The binder covered a surface of strands and loops on a YhcH/YjgK/YiaL family protein from Oscillospiraceae, where exposed hydrophobic side chains lay among charged ones. All structures and binding effects described here were computed predictions, not measurements.

Target sequence: MVFDNMQNLARYHGLGERFRTALEWMAKADLTGAKSGDRLEIDGDNVFARYFEVDTHPAEGSMPEGHEHYADIQCLLEGEEAVGYALKAGRAPAKPYDPAGDIAFWDVPFSTIRLNPGDFYIVWPEDLHAPRIALGDPSPVRVLVVKVKLD

Starting minibinder: MSFWAKKIAKVLEEYKDDEEFKELLEKLQALYEKLKDKDDYKEALMELIDVLREFGDDAEEILFKFFAR

The two are predicted to dock like this:
């Protein structure tokens, strides 16, 4: 897992060429006119982003998610958000992995990490994350999710 | 209503006139009616997963609306 601020995106260019493509795009991204749920093309299915405007939700009952073929770069653009974090540690998901969405969910406890606007995290398949957790009452956030294909 | 019930509502509105996904949208509508008066994140997510998995790859476009990956 990486947790940092957008001021330091270039620090992570060495993770690989697709990560560099994603991080360089994030440094220059113009989201003017983007609508919630929009898919933003960067390098076909190898690197793409989705932009969201959603409300946060309580940590209680939340289940962290994991992926198999993509890493996530998740960035808080505006609002107050926390992310739940746990290592997968060989544990089985609550329901079978869904290859169509590259996703599964784990019914496991997690630690909560507060984001400020401009903070981002990177999670690999060994990392479980529960995004959009409220720090108090549910509130609106603007977020960017960049997907980087690992294989 | 839960986070996932709100997402179901948005997808139903976005695809309301779509004939390609008619059967999936009918199941999502039924699920929304079941969940709209509840505020249980885990229950809503577990049921949504079951509905989407029933359609496998046929749900792929709509699945990405829920699990923005």
């Amino acid at each position: 897992m990486v947790f940092d601020n957008m001021q330091n995106l270039a620090r992570y260019h060495g993770l690989g060429e697709r990560f560099r493509t994603a991080l360089e795009w994030m440094a220059k991204a113009d989201l003017t006119g983007a609508k919630s749920g929009d898919r933003l093309e960067i390098d076909g299915d190898n690197v793409f982003a989705r932009y969201f405007e959603v409300d946060t939700h309580p940590a209680e009952g939340s289940m962290p998610e994991g992926h198999e073929h993509y890493a996530d770069i998740q960035c808080l653009l505006e609002g107050e958000e926390a992310v739940g974090y746990a290592l997968k540690a060989g544990r089985a998901p609550a329901k079978p992995y869904d290859p169509a969405g590259d996703i599964a969910f784990w019914d496991v406890p997690f630690s909560t990490i507060r984001l400020n606007p401009g903070d981002f995290y990177i999670v690999w398949p060994e990392d479980l994350h529960a995004p959009r957790i409220a720090l108090g009452d549910p509130s609106p956030v603007r977020v960017l999710v960049v997907k980087v294909k690992l294989d | 209503m839960s986070f996932w019930a709100k997402k179901i509502a948005k997808v139903l509105e976005e695809y309301k006139d779509d004939e390609e996904f008619k059967e999936l949208l009918e199941k999502l509508q039924a699920l929304y009616e079941k969940l709209k008066d509840k505020d249980d994140y885990k229950e809503a997510l577990m049921e949504l997963i079951d509905v989407l998995r029933e359609f496998g790859d046929d749900a792929e476009e709509i699945l990405f609306k829920f699990f923005a990956r």

Binder helix 3 initially lay along the loops bearing target M63, K95 and F105, while helix 1 and the C-terminal tail reached the strands. Each variant was compared with its parent, the best design up to that point. Residues belong to the binder unless marked as the target's.

## Variant 1: L45Y and K65R

L45, in helix 3, rested against target M63 and F105, whereas K65, in helix 4, had no lasting contact. Together, L45Y and K65R made a much poorer predicted binder. Y45 added target S62, R65 grazed target S36 and V54, and the binder shifted, perhaps to accommodate the bulkier ring.

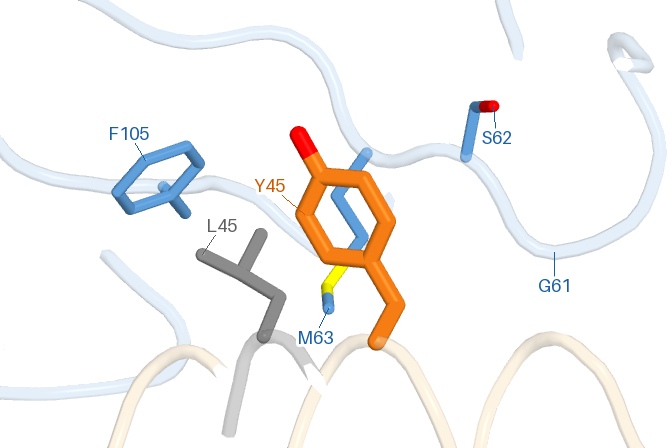
L45Y near target S62, M63 and F105, with the old side chain gray, the new one orange and target residues blue. Dashes in these pictures mark polar contacts in a single prediction; only those that persist from model to model count as bonds in the text.

## Variant 2: K42R, L45A and K65R

K42R altered a helix 3 lysine that touched target M63 and formed a salt bridge with target D107, and came with L45A and K65R. The combination was predicted to destabilize the complex greatly. No reliable placement emerged, though alanine plausibly left target M63 and F105 less covered.

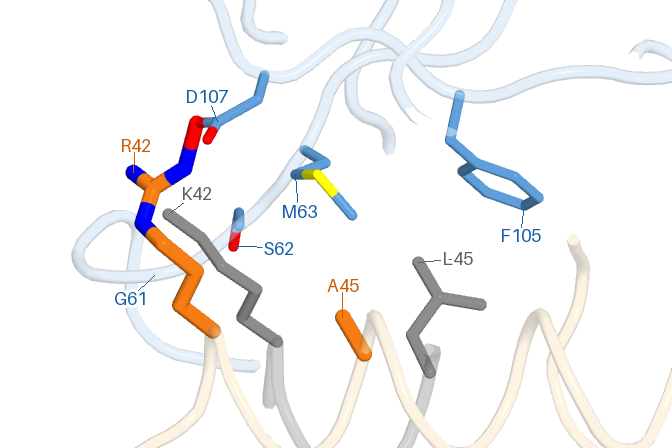
K42R and L45A near target M63, F105 and D107.

## Variant 3: F64N

F64, in helix 4, only brushed target R50 and A100. F64N gave a better predicted binder and became the parent. N64 still grazed target R50, so the contacts did not explain the gain.

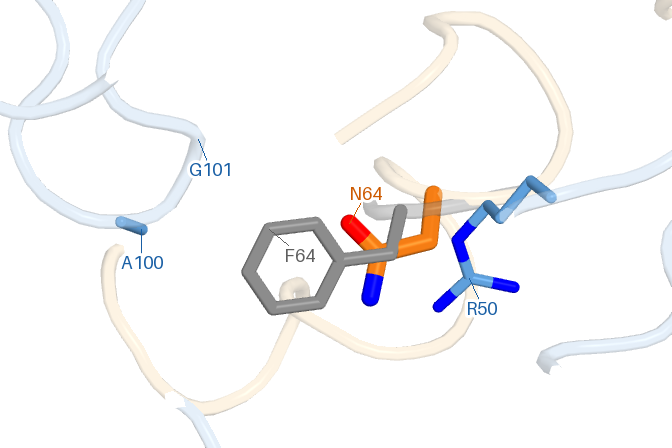
F64N near target R50 and A100.

## Variant 4: K7R, L45D and M46F

K7, in helix 1, skimmed target V54, while L45 and M46 shared target M63, with M46 also reaching target A94 and K95. K7R, L45D and M46F produced a far poorer predicted binder whose position was uncertain. Placing a carboxylate against hydrophobic groups may have contributed.

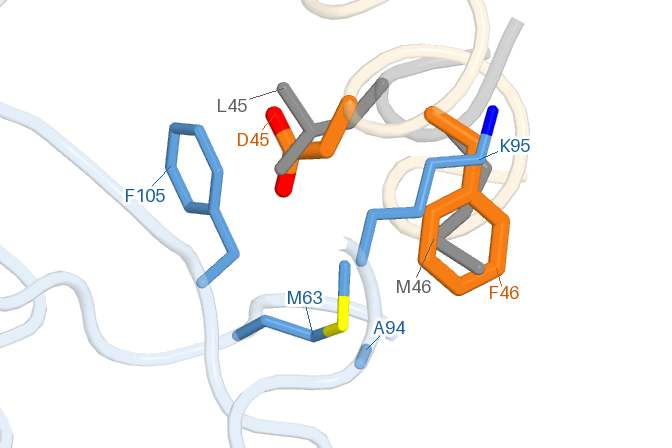
M46F and L45D near target M63, K95 and F105.

## Variant 5: K42L and F67L

K42 lay against target G61 and M63 and paired with target D107; F67, in the tail, covered target I103 and F105. K42L with F67L was predicted to destabilize the complex severely, and no dependable arrangement was found. Losing either the charge or the ring could have been responsible.

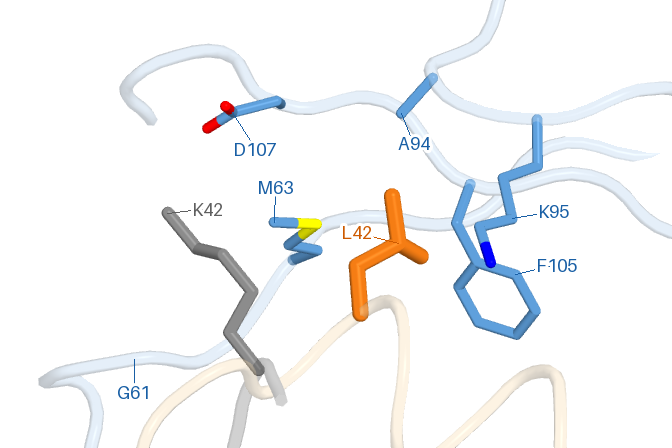
K42L near target G61, M63 and D107.

## Variant 6: I49G

I49, in helix 3, sat against target K95 and F105. I49G alone made a much poorer predicted binder that could not be placed reliably. Glycine probably both emptied a hydrophobic contact and weakened the helix.

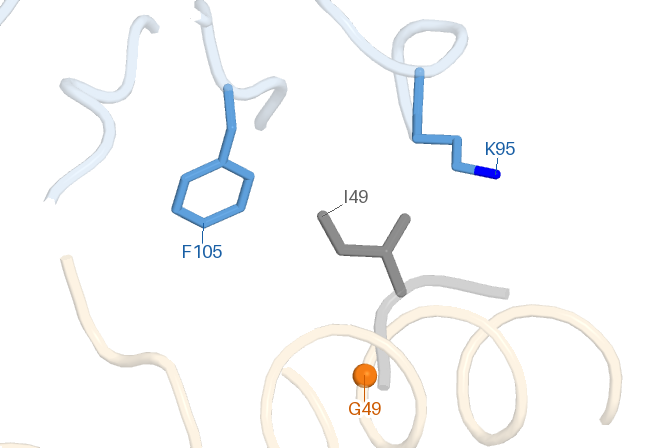
I49G, overlaid on the parent's pose, near target K95 and F105.

## Variant 7: K42R, E60L and F67N

K42R and F67N revisited the contacts with target D107, I103 and F105, while E60L replaced a helix 4 residue that grazed target A100. The set was predicted to destabilize the complex strongly, leaving its geometry unresolved. Arginine preserved the charge, so the lost F67 ring was a plausible but unisolated cause.

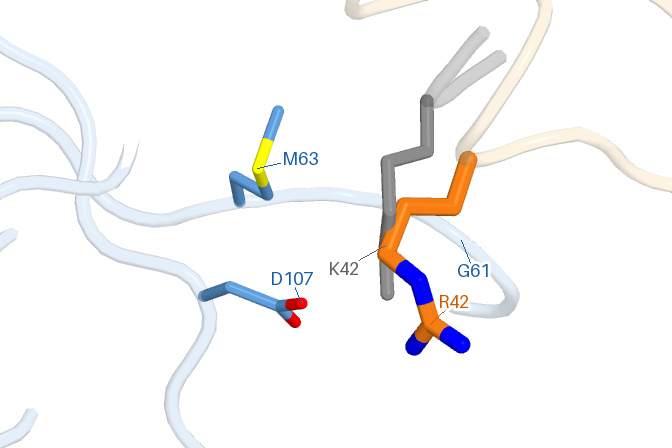
K42R near target G61, M63 and D107.

## Variant 8: Y41E and N64F

Y41, in helix 3, lay against target H57, G61 and S62, and N64 hardly reached target R50. Y41E with N64F was predicted to stabilize the complex, and both edits were kept. The binder shifted: E41 met target E60, F64 settled against target R50 and F52, and F3 gained target T56, P58 and P138. The new pose may have given the restored phenylalanine a useful surface that it had previously lacked.

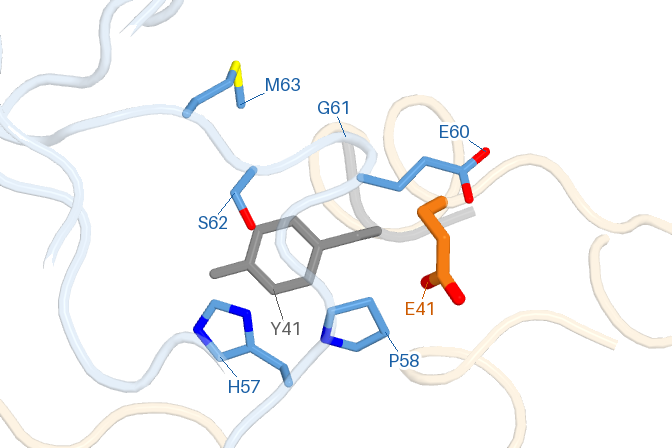
Y41E near target H57, E60, G61 and S62.

## Variant 9: L45D and E60D

L45 now touched target M63, and binder E60 formed a salt bridge with target R50. L45D and E60D yielded a poorer predicted binder. D45 only skimmed target G61, S62 and M63, and D60 lost the bridge, probably for lack of reach. New contacts elsewhere, including K7 with target D55, evidently did not compensate.

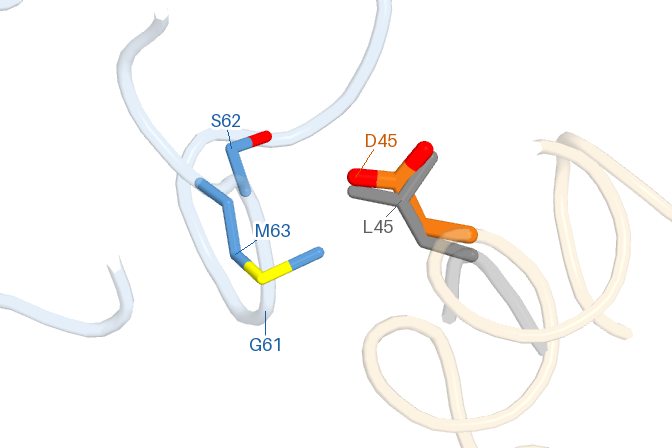
L45D near target G61, S62 and M63.

## Variant 10: E41R, L45I and I49H

E41, L45 and I49 contacted target E60, M63 and F105, respectively. With E41R, L45I and I49H, the design was a far poorer predicted binder. R41 met target P58 and G61, I45 added target F105, and H49 hydrogen-bonded to the backbone of target P96. These gains may have been outweighed by F3 leaving target P58 and P138 and binder E60 losing its salt bridge.

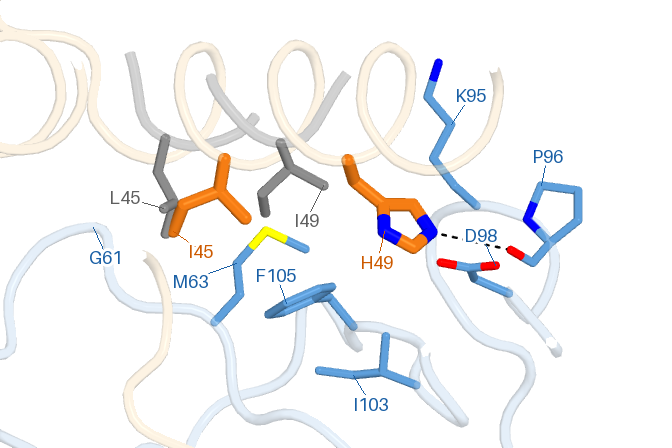
I49H and L45I near target M63, P96 and F105.

## Variant 11: R53Y, L63R and R69Q

R53, in helix 3, touched target D98 and hydrogen-bonded to the backbone of target P96 and I103. L63, in helix 4, had no persistent contact, and the terminal R69 engaged target G101 and I103. R53Y, L63R and R69Q made a better predicted binder, the next parent. Y53 kept the hydrogen bonds and spread across target K95, P96, D98 and F105; R63 grazed target A100 and G101, and Q69 retained target I103. Tyrosine's pairing of a broad ring with a hydroxyl offered a likely explanation, although the edit was not isolated.

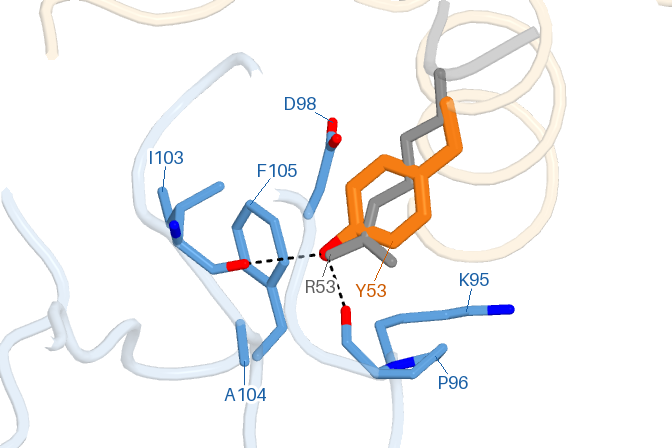
R53Y near target K95, P96, D98, I103 and F105.

## Variant 12: K42V and M46Y

K42 still paired with target D107, and M46 lay among target M63, K95 and D107. K42V with M46Y was predicted to destabilize the complex. V42 reached only target G61, while Y46 kept target M63 and K95. The missing salt bridge and L45's separation from target M63 were plausible costs.

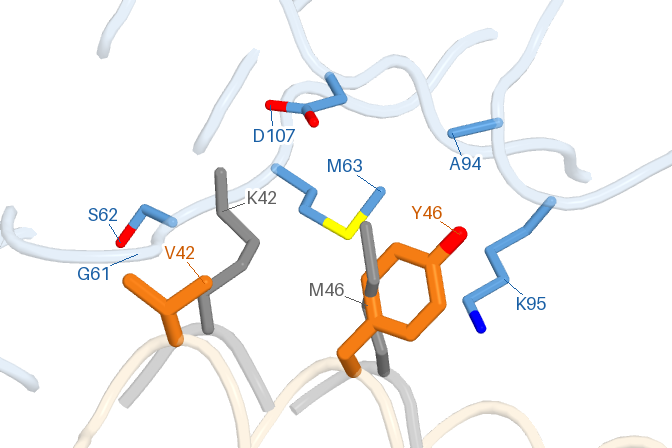
M46Y and K42V near target G61, M63, K95 and D107.

## Variant 13: E41R, M46A and I49L

E41 touched target E60, while M46 and I49 shared target K95. E41R, M46A and I49L gave a much poorer predicted binder. R41 formed a salt bridge with target E60, but A46 kept only a backbone hydrogen bond to target K95, and L49 only target F105. Reduced packing probably outweighed the added charge pair.

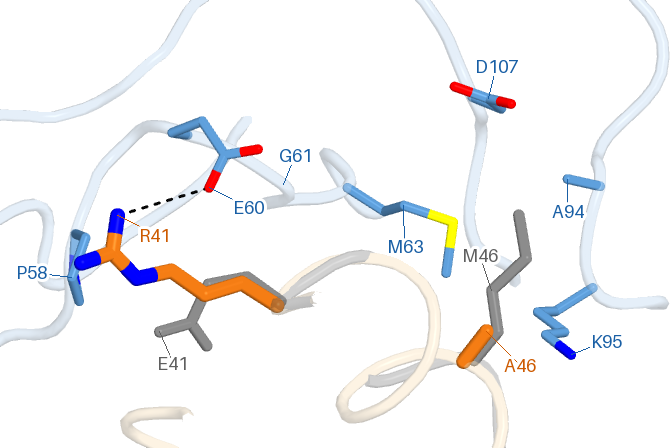
M46A and E41R near target E60, M63 and K95.

## Variant 14: E41F and F64M

E41F changed the neighbor of target E60, and F64M removed the ring lying on target R50 and F52. The pair was predicted to destabilize the complex markedly. Without a trustworthy pose, the cause remained unclear.

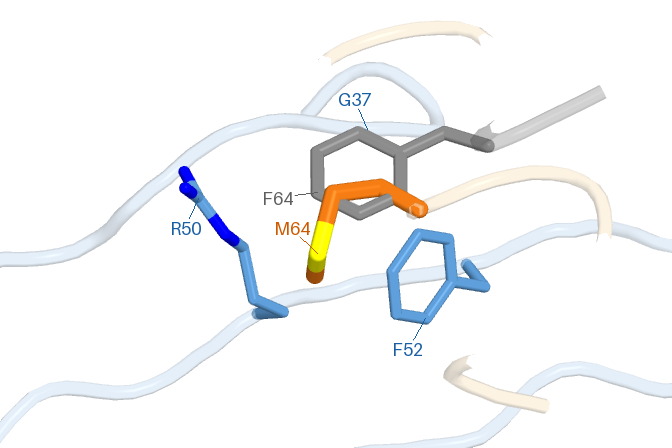
F64M near target R50 and F52.

## Variant 15: D50E

D50, in helix 3, formed a salt bridge with target K95. Lengthening it through D50E made a poorer predicted binder. The bridge survived, but target K95 lost its contacts with I49 and Y53 and its hydrogen bond with M46, suggesting that aspartate held the lysine in a better position.

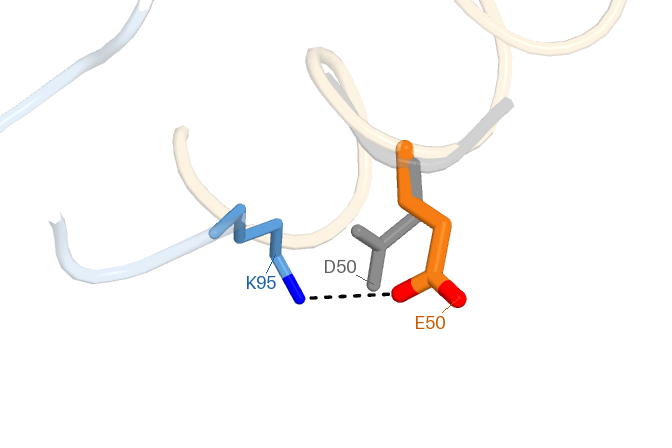
D50E near target K95.

## Variant 16: L45A

L45 rested on target S62 and M63. On its own, L45A was predicted to destabilize the complex. A45 merely brushed target G61, apparently too short to cover the methionine.

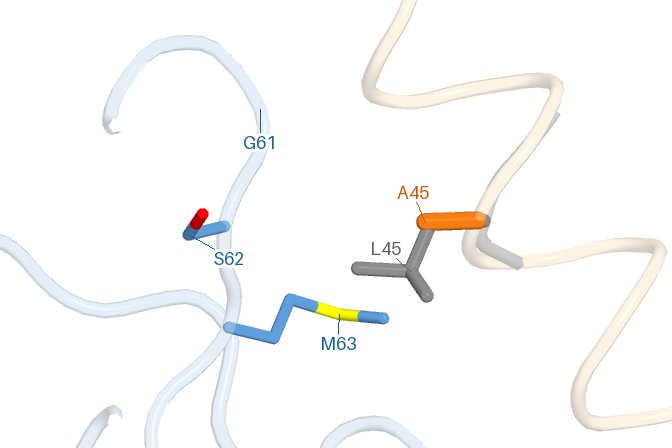
L45A near target G61, S62 and M63.

## Variant 17: I49M and A68V

I49 touched target K95 and F105, while A68, in the tail, fitted against target F52, V54 and R132, with a backbone hydrogen bond to the last. I49M with A68V was a far poorer predicted binder. V68 lost that bond, and M49 reached target M63 as K42 and L45 left it. Crowding at either site may have disturbed the fit.

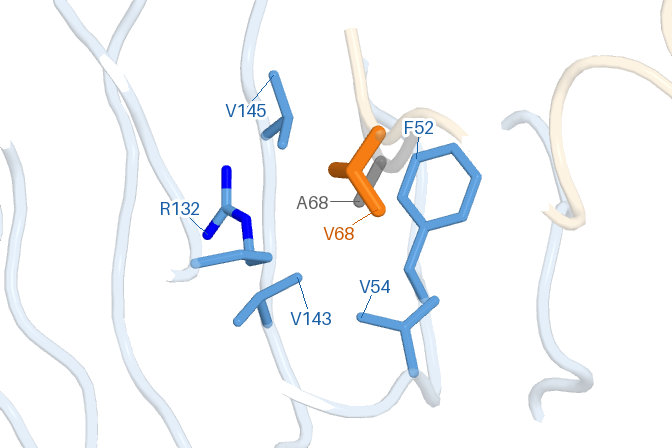
A68V near target F52, V54 and R132.

## Variant 18: Y53R, F64N and Q69R

Y53 covered target K95, P96, D98 and F105, F64 met target R50 and F52, and Q69 touched target I103. Y53R, F64N and Q69R were together predicted to destabilize the complex. R53 retained only target P96 and N64 only target F52, while R69 stayed on target I103. The lost aromatic packing was a likely cause, though F64N had helped in the earlier pose.

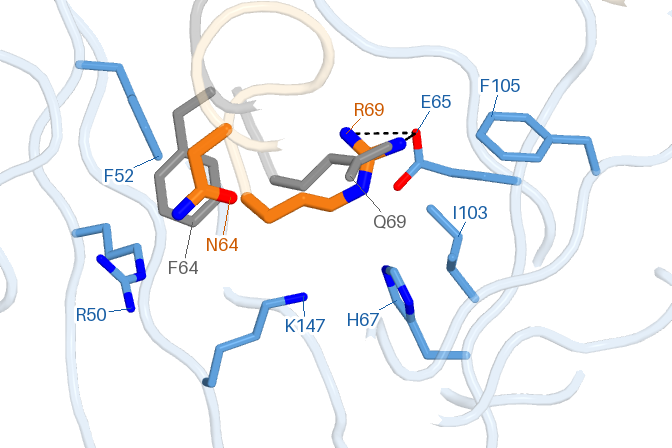
Q69R and F64N near target R50, F52 and I103.

## The final design and its interface

The best design was variant 11, which differed from the start by Y41E, R53Y, L63R and R69Q. It was a far better predicted binder, with a confidently modelled interface.

Final minibinder: MSFWAKKIAKVLEEYKDDEEFKELLEKLQALYEKLKDKDDEKEALMELIDVLYEFGDDAEEIRFKFFAQ

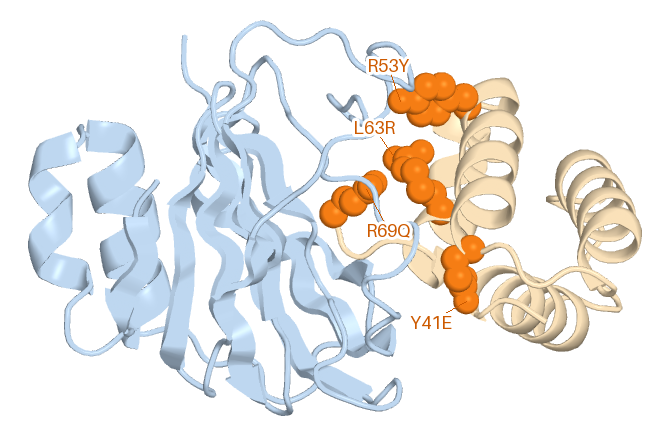
The final complex, with the target pale blue, the binder pale orange and side chains that differ from the start as orange spheres.

The predictions favored a helix 3 face with medium-sized hydrophobic side chains over target M63, K95 and F105: leucine at 45, methionine at 46 and isoleucine at 49. Around these, they favored lysine at 42 for target D107, the short aspartate at 50 for target K95, and tyrosine at 53 for both packing and backbone hydrogen bonds. In the final pose, F3 covered target H57 and P58, binder E60 paired with target R50, F64 lay on target R50 and F52, and the small A68 fitted beside target R132.

Single edits argued most directly against truncating L45 or I49 and against lengthening D50. Combined edits also cautioned against carboxylates at 45, replacing K42 or F67, and enlarging A68. Overall, the predictions favored preserving the close fit around target M63 and K95 over adding contacts at its expense.